Binder substitutions against a Mucorales WWE domain

The binder covered a surface of strands and loops on a WWE domain-containing protein from Mucorales, where exposed hydrophobic side chains lay beside basic ones. All structures and binding effects described here were computed, not measured.

Target sequence: MTDYPQEVTWLFFRDNQWVPFQNDNHYKIEQAFTFGGIYVDIKDSNFPQLKSIRVFPTRFYLSYLGMKYRLSCVIQG

Starting 87-residue minibinder: LEFYFRNAKNKKEFIEDARNEADYLLRQFFDDIEDESIKSSLESLYSRLSRAVDNGDDLGFSSEDDLDYVEKKLEFFFYYFYLLLNR

Modelled complex:
Amino acid sequence: MTDYPQEVTWLFFRDNQWVPFQNDNHYKIEQAFTFGGIYVDIKDSNFPQLKSIRVFPTRFYLSYLGMKYRLSCVIQG
Amino acid sequence: LEFYFRNAKNKKEFIEDARNEADYLLRQFFDDIEDESIKSSLESLYSRLSRAVDNGDDLGFSSEDDLDYVEKKLEFFFYYFYLLLNR
Repeated sequence: MTDYPQEVTWLFFRDNQWVPFQNDNHYKIEQAFTFGGIYVDIKDSNFPQLKSIRVFPTRFYLSYLGMKYRLSCVIQG
Repeated sequence: LEFYFRNAKNKKEFIEDARNEADYLLRQFFDDIEDESIKSSLESLYSRLSRAVDNGDDLGFSSEDDLDYVEKKLEFFFYYFYLLLNR
């Protein structure tokens, strides 16, 4: 039996590596996923040149100028 | 480097995906587009796609040639903005 809260980590696949989103973005992506939102726009340090990136959590991808990066989520606990 | 719309299951989903891409490009780059022809072309594409999504029909996107046109226009814009980010 664990007393630790479950944490969800969202990742995207780039250059043969799973890269975590910026720490404060996991909740935003998870909220959109949970409530069935089509997309969420987030500012992420992995994409410093962009004002935001558009993430499609229920379809498990983000689009970077038409290039789709696969998403994954991991529950830690 | 390849740009992909292969996630769409059908024509309706393809048009919705394309509308979302055009919307994003306008929102991300609106202030950075100095060429009025590029801006007008992108706005026109978004308008056509948005009306098709809103009305639940194809509004001029009835053939495979129409879908190919949309894909090619978006690929042009993706490349254009990719170059803009890297200049």

The binder's first helix ran past target R59, F56, R54 and K51. Its third helix met target Q49, L50, L65 and G66, and its N-terminal loop lay along target L65 to K68. Substitutions always refer to the binder, and each mutant was compared with the parent sequence, the best design up to then.

Predicted affinity for L25A+F78I fell sharply. Binder position 25, in the first helix, lost its marginal touch on target L65. Isoleucine at 78, in the third helix, still met target L65 and G66, so the smaller side chains may simply have filled the space less well.

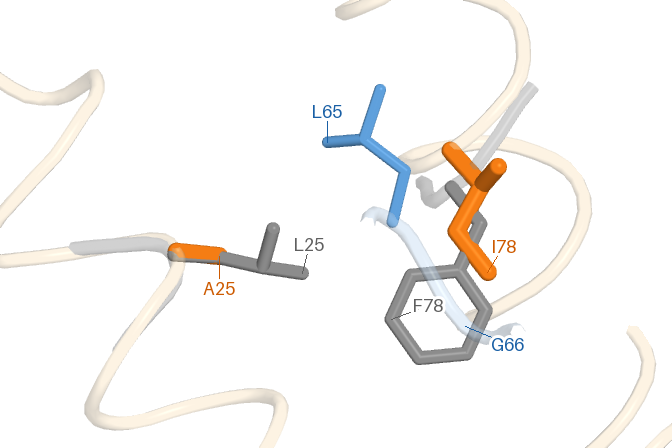
F78I and L25A near target L65 and G66, with old side chains gray, new ones orange and target residues blue. These views use one predicted model apiece and draw its polar contacts as dashes; the description keeps to bonds found in a majority of the models.

The N7W+E13W mutant was expected to bind less avidly than the parent sequence. Tryptophan at loop position 7 reached target R70 as well as K68, but neutral tryptophan at 13 could not keep glutamate's salt bridge to target R59.

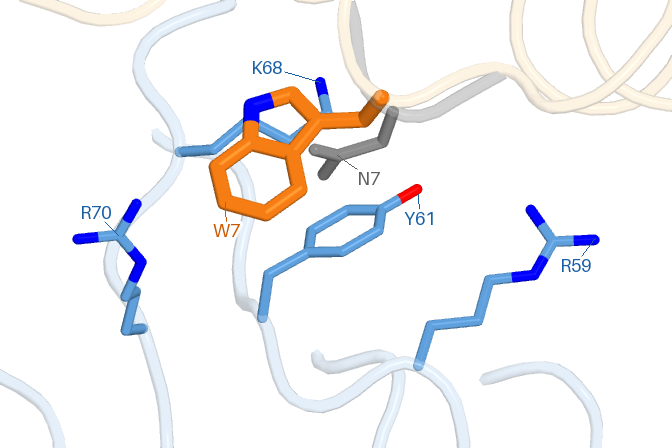
N7W with target R59, Y61, K68 and R70.

The modelled affinity of E2F+Y24E came out far behind. Binder E2 had only grazed target M67, whereas Y24 had rested on target R54 and hydrogen-bonded to the S52 backbone. No reliable pose emerged to show what replaced these contacts.

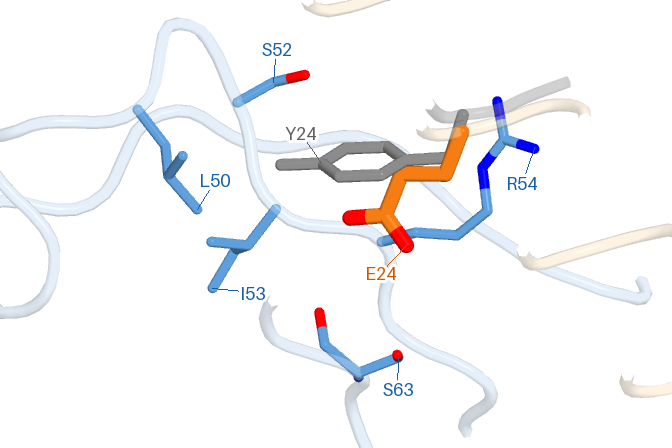
Y24E with target S52, I53 and R54.

With D23Q+F78G, predicted binding was much worse. The salt bridge from binder position 23 to target R54 became a neutral hydrogen bond, and glycine at 78 gave up nearly all the ring's contact with target L65 and G66. Either loss could have mattered.

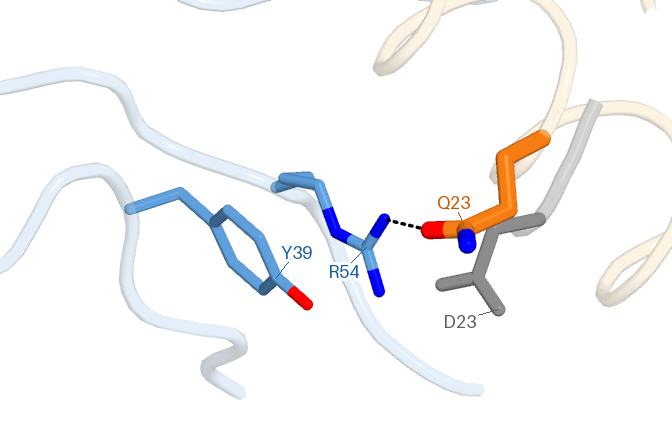
D23Q with target Y39 and R54.

Predicted affinity for F5Y+Y24E dropped steeply, again without a dependable pose. Binder F5 had merely brushed target K68. Two such results with different peripheral partners cast suspicion on Y24E, although it was never tested alone.

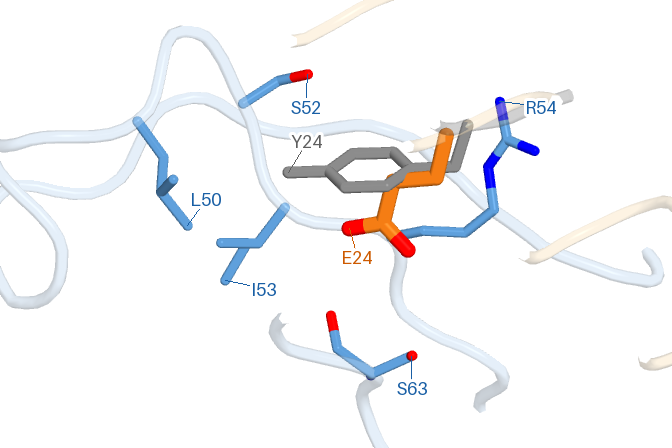
Y24E with target S52, I53 and R54.

The F78L+Y82F mutant was expected to bind less avidly. Both binder positions still touched target L65, and 78 kept G66. Elsewhere, binder Y4 gained packing and E13 lost its salt bridge to target R59. The local contacts did not explain the decline.

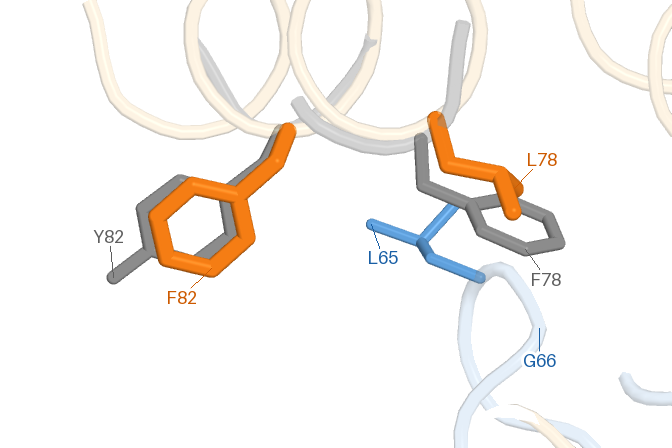
F78L and Y82F with target L65 and G66.

The computed affinity of N20F+L85I came out ahead, and this mutant became the parent sequence. Phenylalanine at 20, in the first helix, kept asparagine's contact with target F56 and backbone hydrogen bond to R54 while adding I38 and Y39. Isoleucine at 85 retained packing on target L50 and a backbone bond to Q49. Covering the hydrophobic patch near 20 plausibly outweighed the loss of binder E13's salt bridge, though neither substitution was isolated.

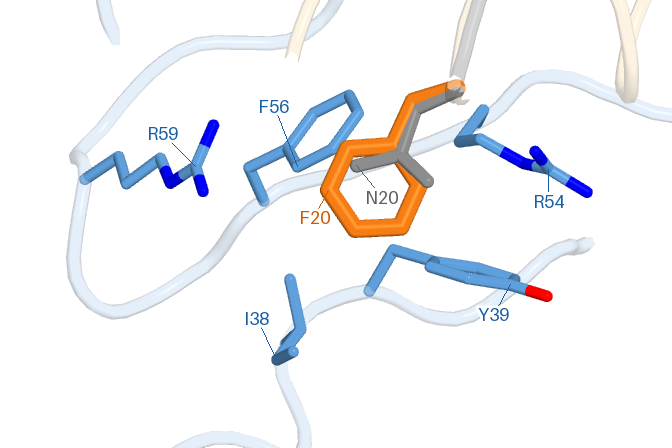
N20F with target I38, Y39, R54 and F56.

With Y4Q+F78Q, modelled binding was far worse than for the new parent sequence. Glutamine at loop position 4 gained a hydrogen bond to target K68, but glutamine at 78 lost G66 and put a polar amide against hydrophobic L65. Binder E21 also lost its bond to target S63.

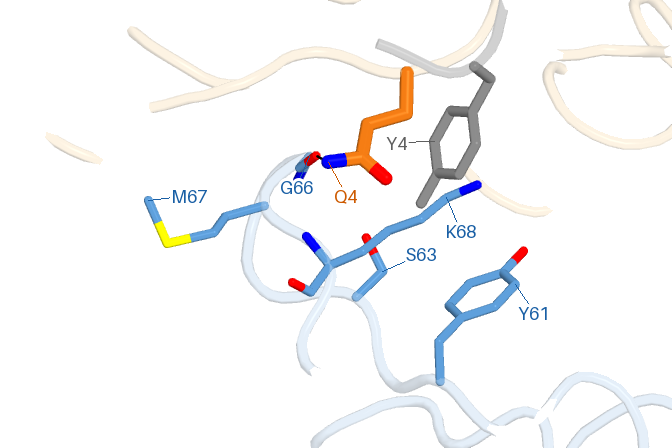
Y4Q with target G66, M67 and K68.

Predicted affinity for F20Y+Y24L+F78Y went far down. The mutant added hydroxyls to the binder rings facing target F56 and L65, and removed the tyrosine lying on target R54. Without a trustworthy pose, these effects could not be separated.

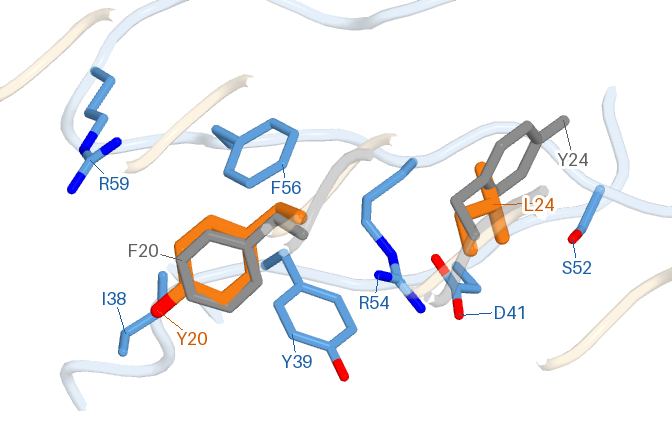
F20Y and Y24L with target Y39, S52, R54 and F56.

The Y24W+N86G mutant was expected to bind less avidly. Tryptophan preserved tyrosine's contacts and reached target L65, but binder F29 lost that same leucine. Glycine at 86 no longer brushed target Q49, and binder I85 lost its backbone bond there, perhaps because glycine loosened the helix end.

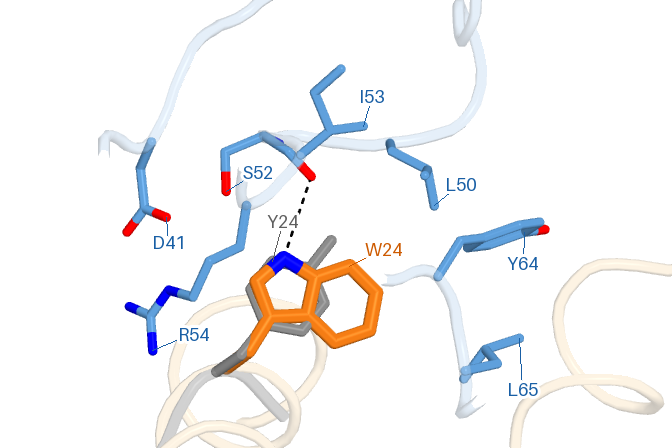
Y24W with target S52, R54 and L65.

The modelled affinity of Y4H+D17I+Y24F came out behind. Histidine at 4 made no lasting contact, and isoleucine at 17 gave up the salt bridge to target R59. Phenylalanine at 24 lay against target S52, I53 and R54 but lacked the hydroxyl to bond to the S52 backbone. New polar contacts elsewhere apparently did not compensate.

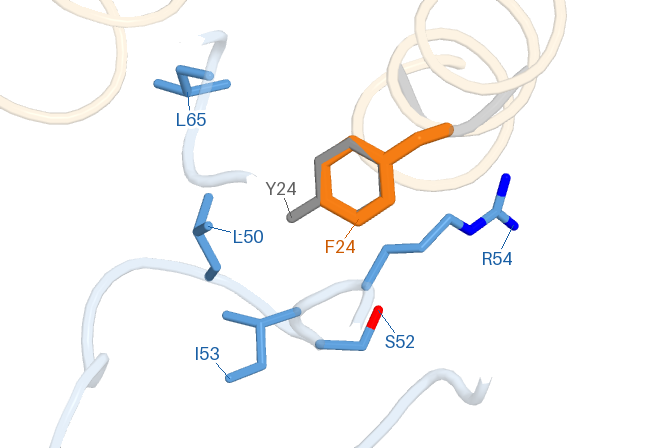
Y24F with target S52, I53 and R54.

With Y4W+Y24D+N86S, predicted binding was about the same, and the parent sequence was retained. Tryptophan at 4 settled on target K68, while serine at 86 left Q49. Aspartate at 24 still touched target R54 but lost the S52 bond and sat near the like-charged D41. Binder R27, however, gained a salt bridge to target D41 and a hydrogen bond to S52. That rearrangement may have offset the loss, so tyrosine was not indispensable.

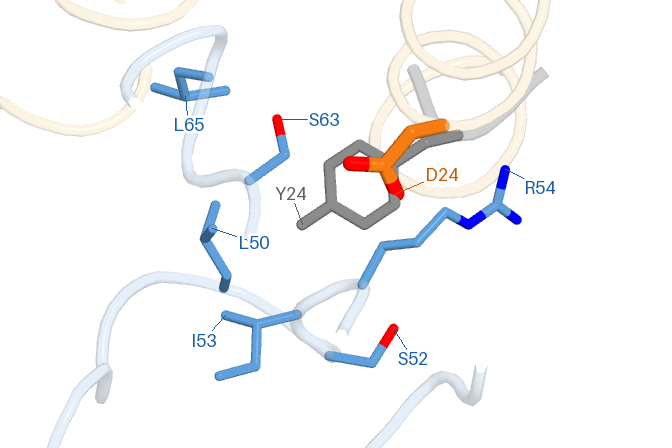
Y24D with target S52, I53 and R54.

Predicted affinity for F20A+I85F fell sharply. Alanine at 20 still touched target Y39 and F56 but lost I38. Phenylalanine at 85 spread onto target Y64 and L65 while losing the backbone bond to Q49. Alanine may have covered too little of its patch, or the new ring may have fitted poorly.

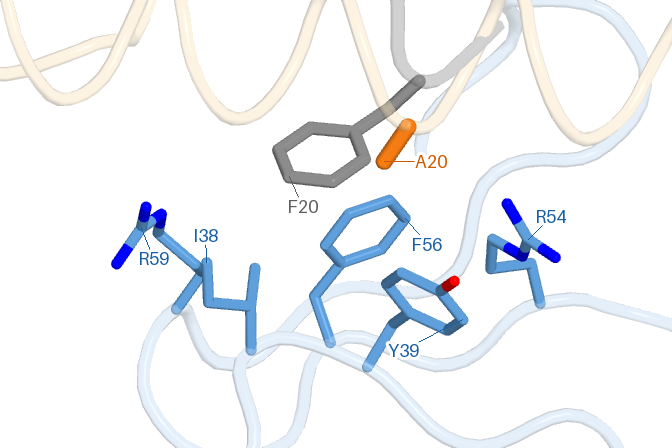
F20A with target I38, Y39 and F56.

The E21A+L25E+D32K mutant was expected to bind far less avidly, and gave no convincing pose. These first-helix substitutions removed the side chain that bonded to target S63, introduced an acid near hydrophobic L65, and placed a positive charge near K51. Each was a plausible liability.

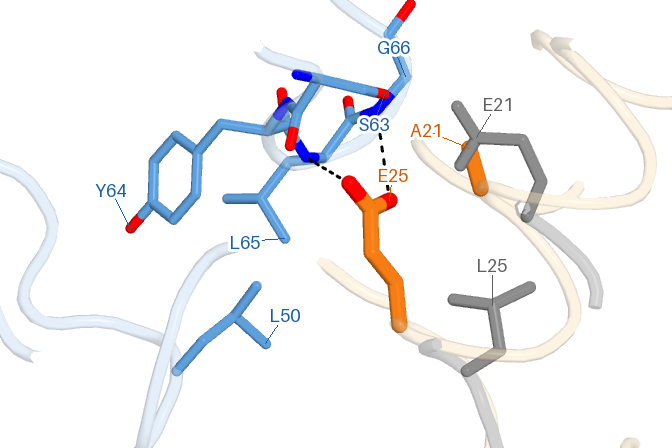
L25E and E21A with target S63, Y64 and L65.

The computed affinity of L1F+Q28W+I85R came out behind. Binder position 1 moved from target M67 to L65. Tryptophan at 28 reached target D41 but lost glutamine's hydrogen bonds to the K51 and S52 backbone, which its ring could not readily reproduce. Arginine at 85 lost target L50 and only grazed Q49 and K51.

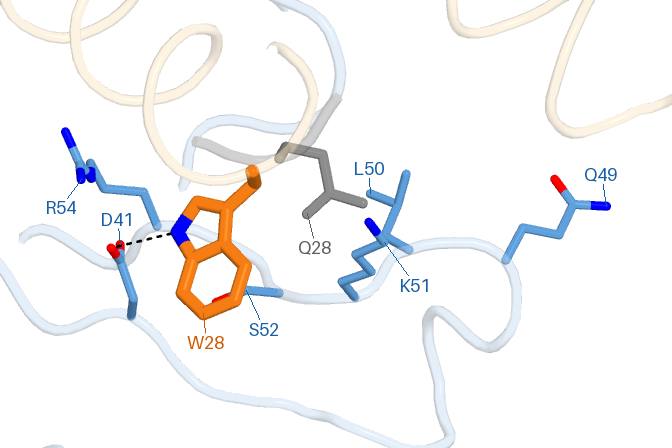
Q28W with target D41, K51 and S52.

With Q28H+F78V, predicted binding was much worse. Histidine replaced the amide that had gripped the target backbone at K51 and S52, and valine shrank the side chain over target L65 and G66. The pose was too uncertain to assign a cause.

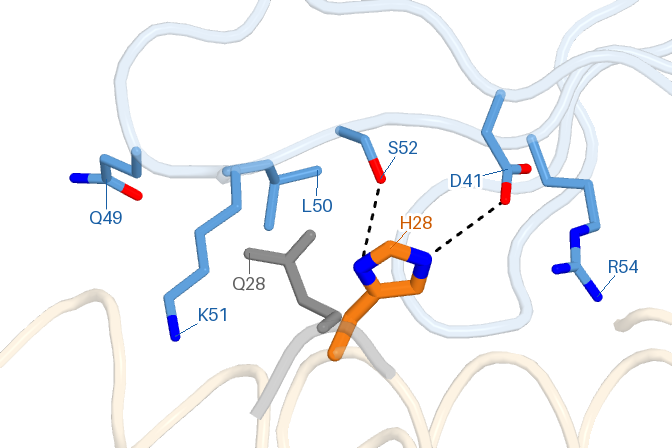
Q28H with target L50, K51 and S52.

Predicted affinity for L1R+F20I+D65S went up, making it the parent sequence. Arginine at 1 let go of target M67, and binder position 65 made no steady contact before or after. Isoleucine at 20 lost target I38 but kept Y39, F56 and the backbone bond to R54, while binder Y82 gained target Y64. A better fit or a more positive binder charge might have helped, but the contacts did not settle it. They did suggest that neither a ring at 20 nor contact with target I38 was required.

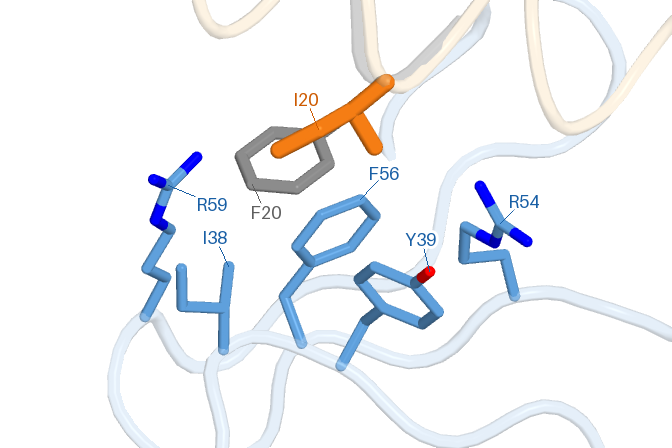
F20I with target I38, Y39, R54 and F56.

This mutant was the best overall. It differed from the start by L1R+N20I+D65S+L85I, had a confidently modelled interface, and was predicted to bind far better.

Final sequence: REFYFRNAKNKKEFIEDARIEADYLLRQFFDDIEDESIKSSLESLYSRLSRAVDNGDDLGFSSESDLDYVEKKLEFFFYYFYLLINR

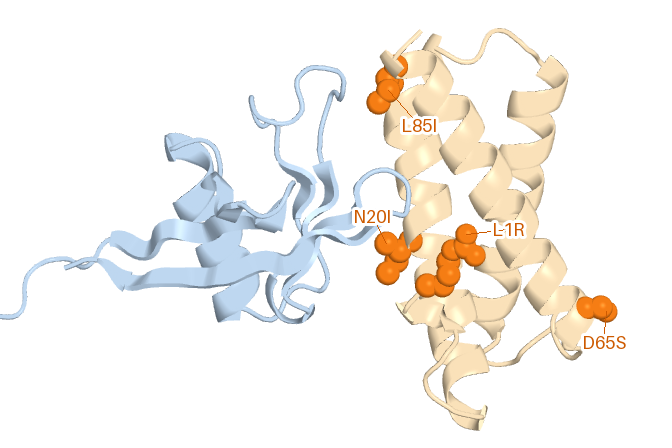
The final complex, with the target pale blue, the binder pale orange and side chains that differ from the start as orange spheres.

Since substitutions always came in groups, the preferences at single positions remain inferences. The predictions favored a substantial hydrophobic side chain, isoleucine or phenylalanine, at binder position 20 against target Y39 and F56. They favored keeping binder F78, supported by F29 and Y82, over target L65, since every mutant replacing F78 fared worse. Isoleucine suited binder position 85 beside target L50.

Around that packing, the predictions favored acids at binder 17 and 23 for target R59 and R54, and glutamate at 21 for target S63. Binder Y24 and Q28 supplied hydrogen bonds to the target backbone at K51 and S52, although aspartate at 24 was tolerated in a mutant where binder R27 found new partners. They argued against alanine or tyrosine at 20, glutamate at 24, rings at 28, and phenylalanine or arginine at 85. Extra contacts from the binder's N-terminal loop never accompanied a predicted gain.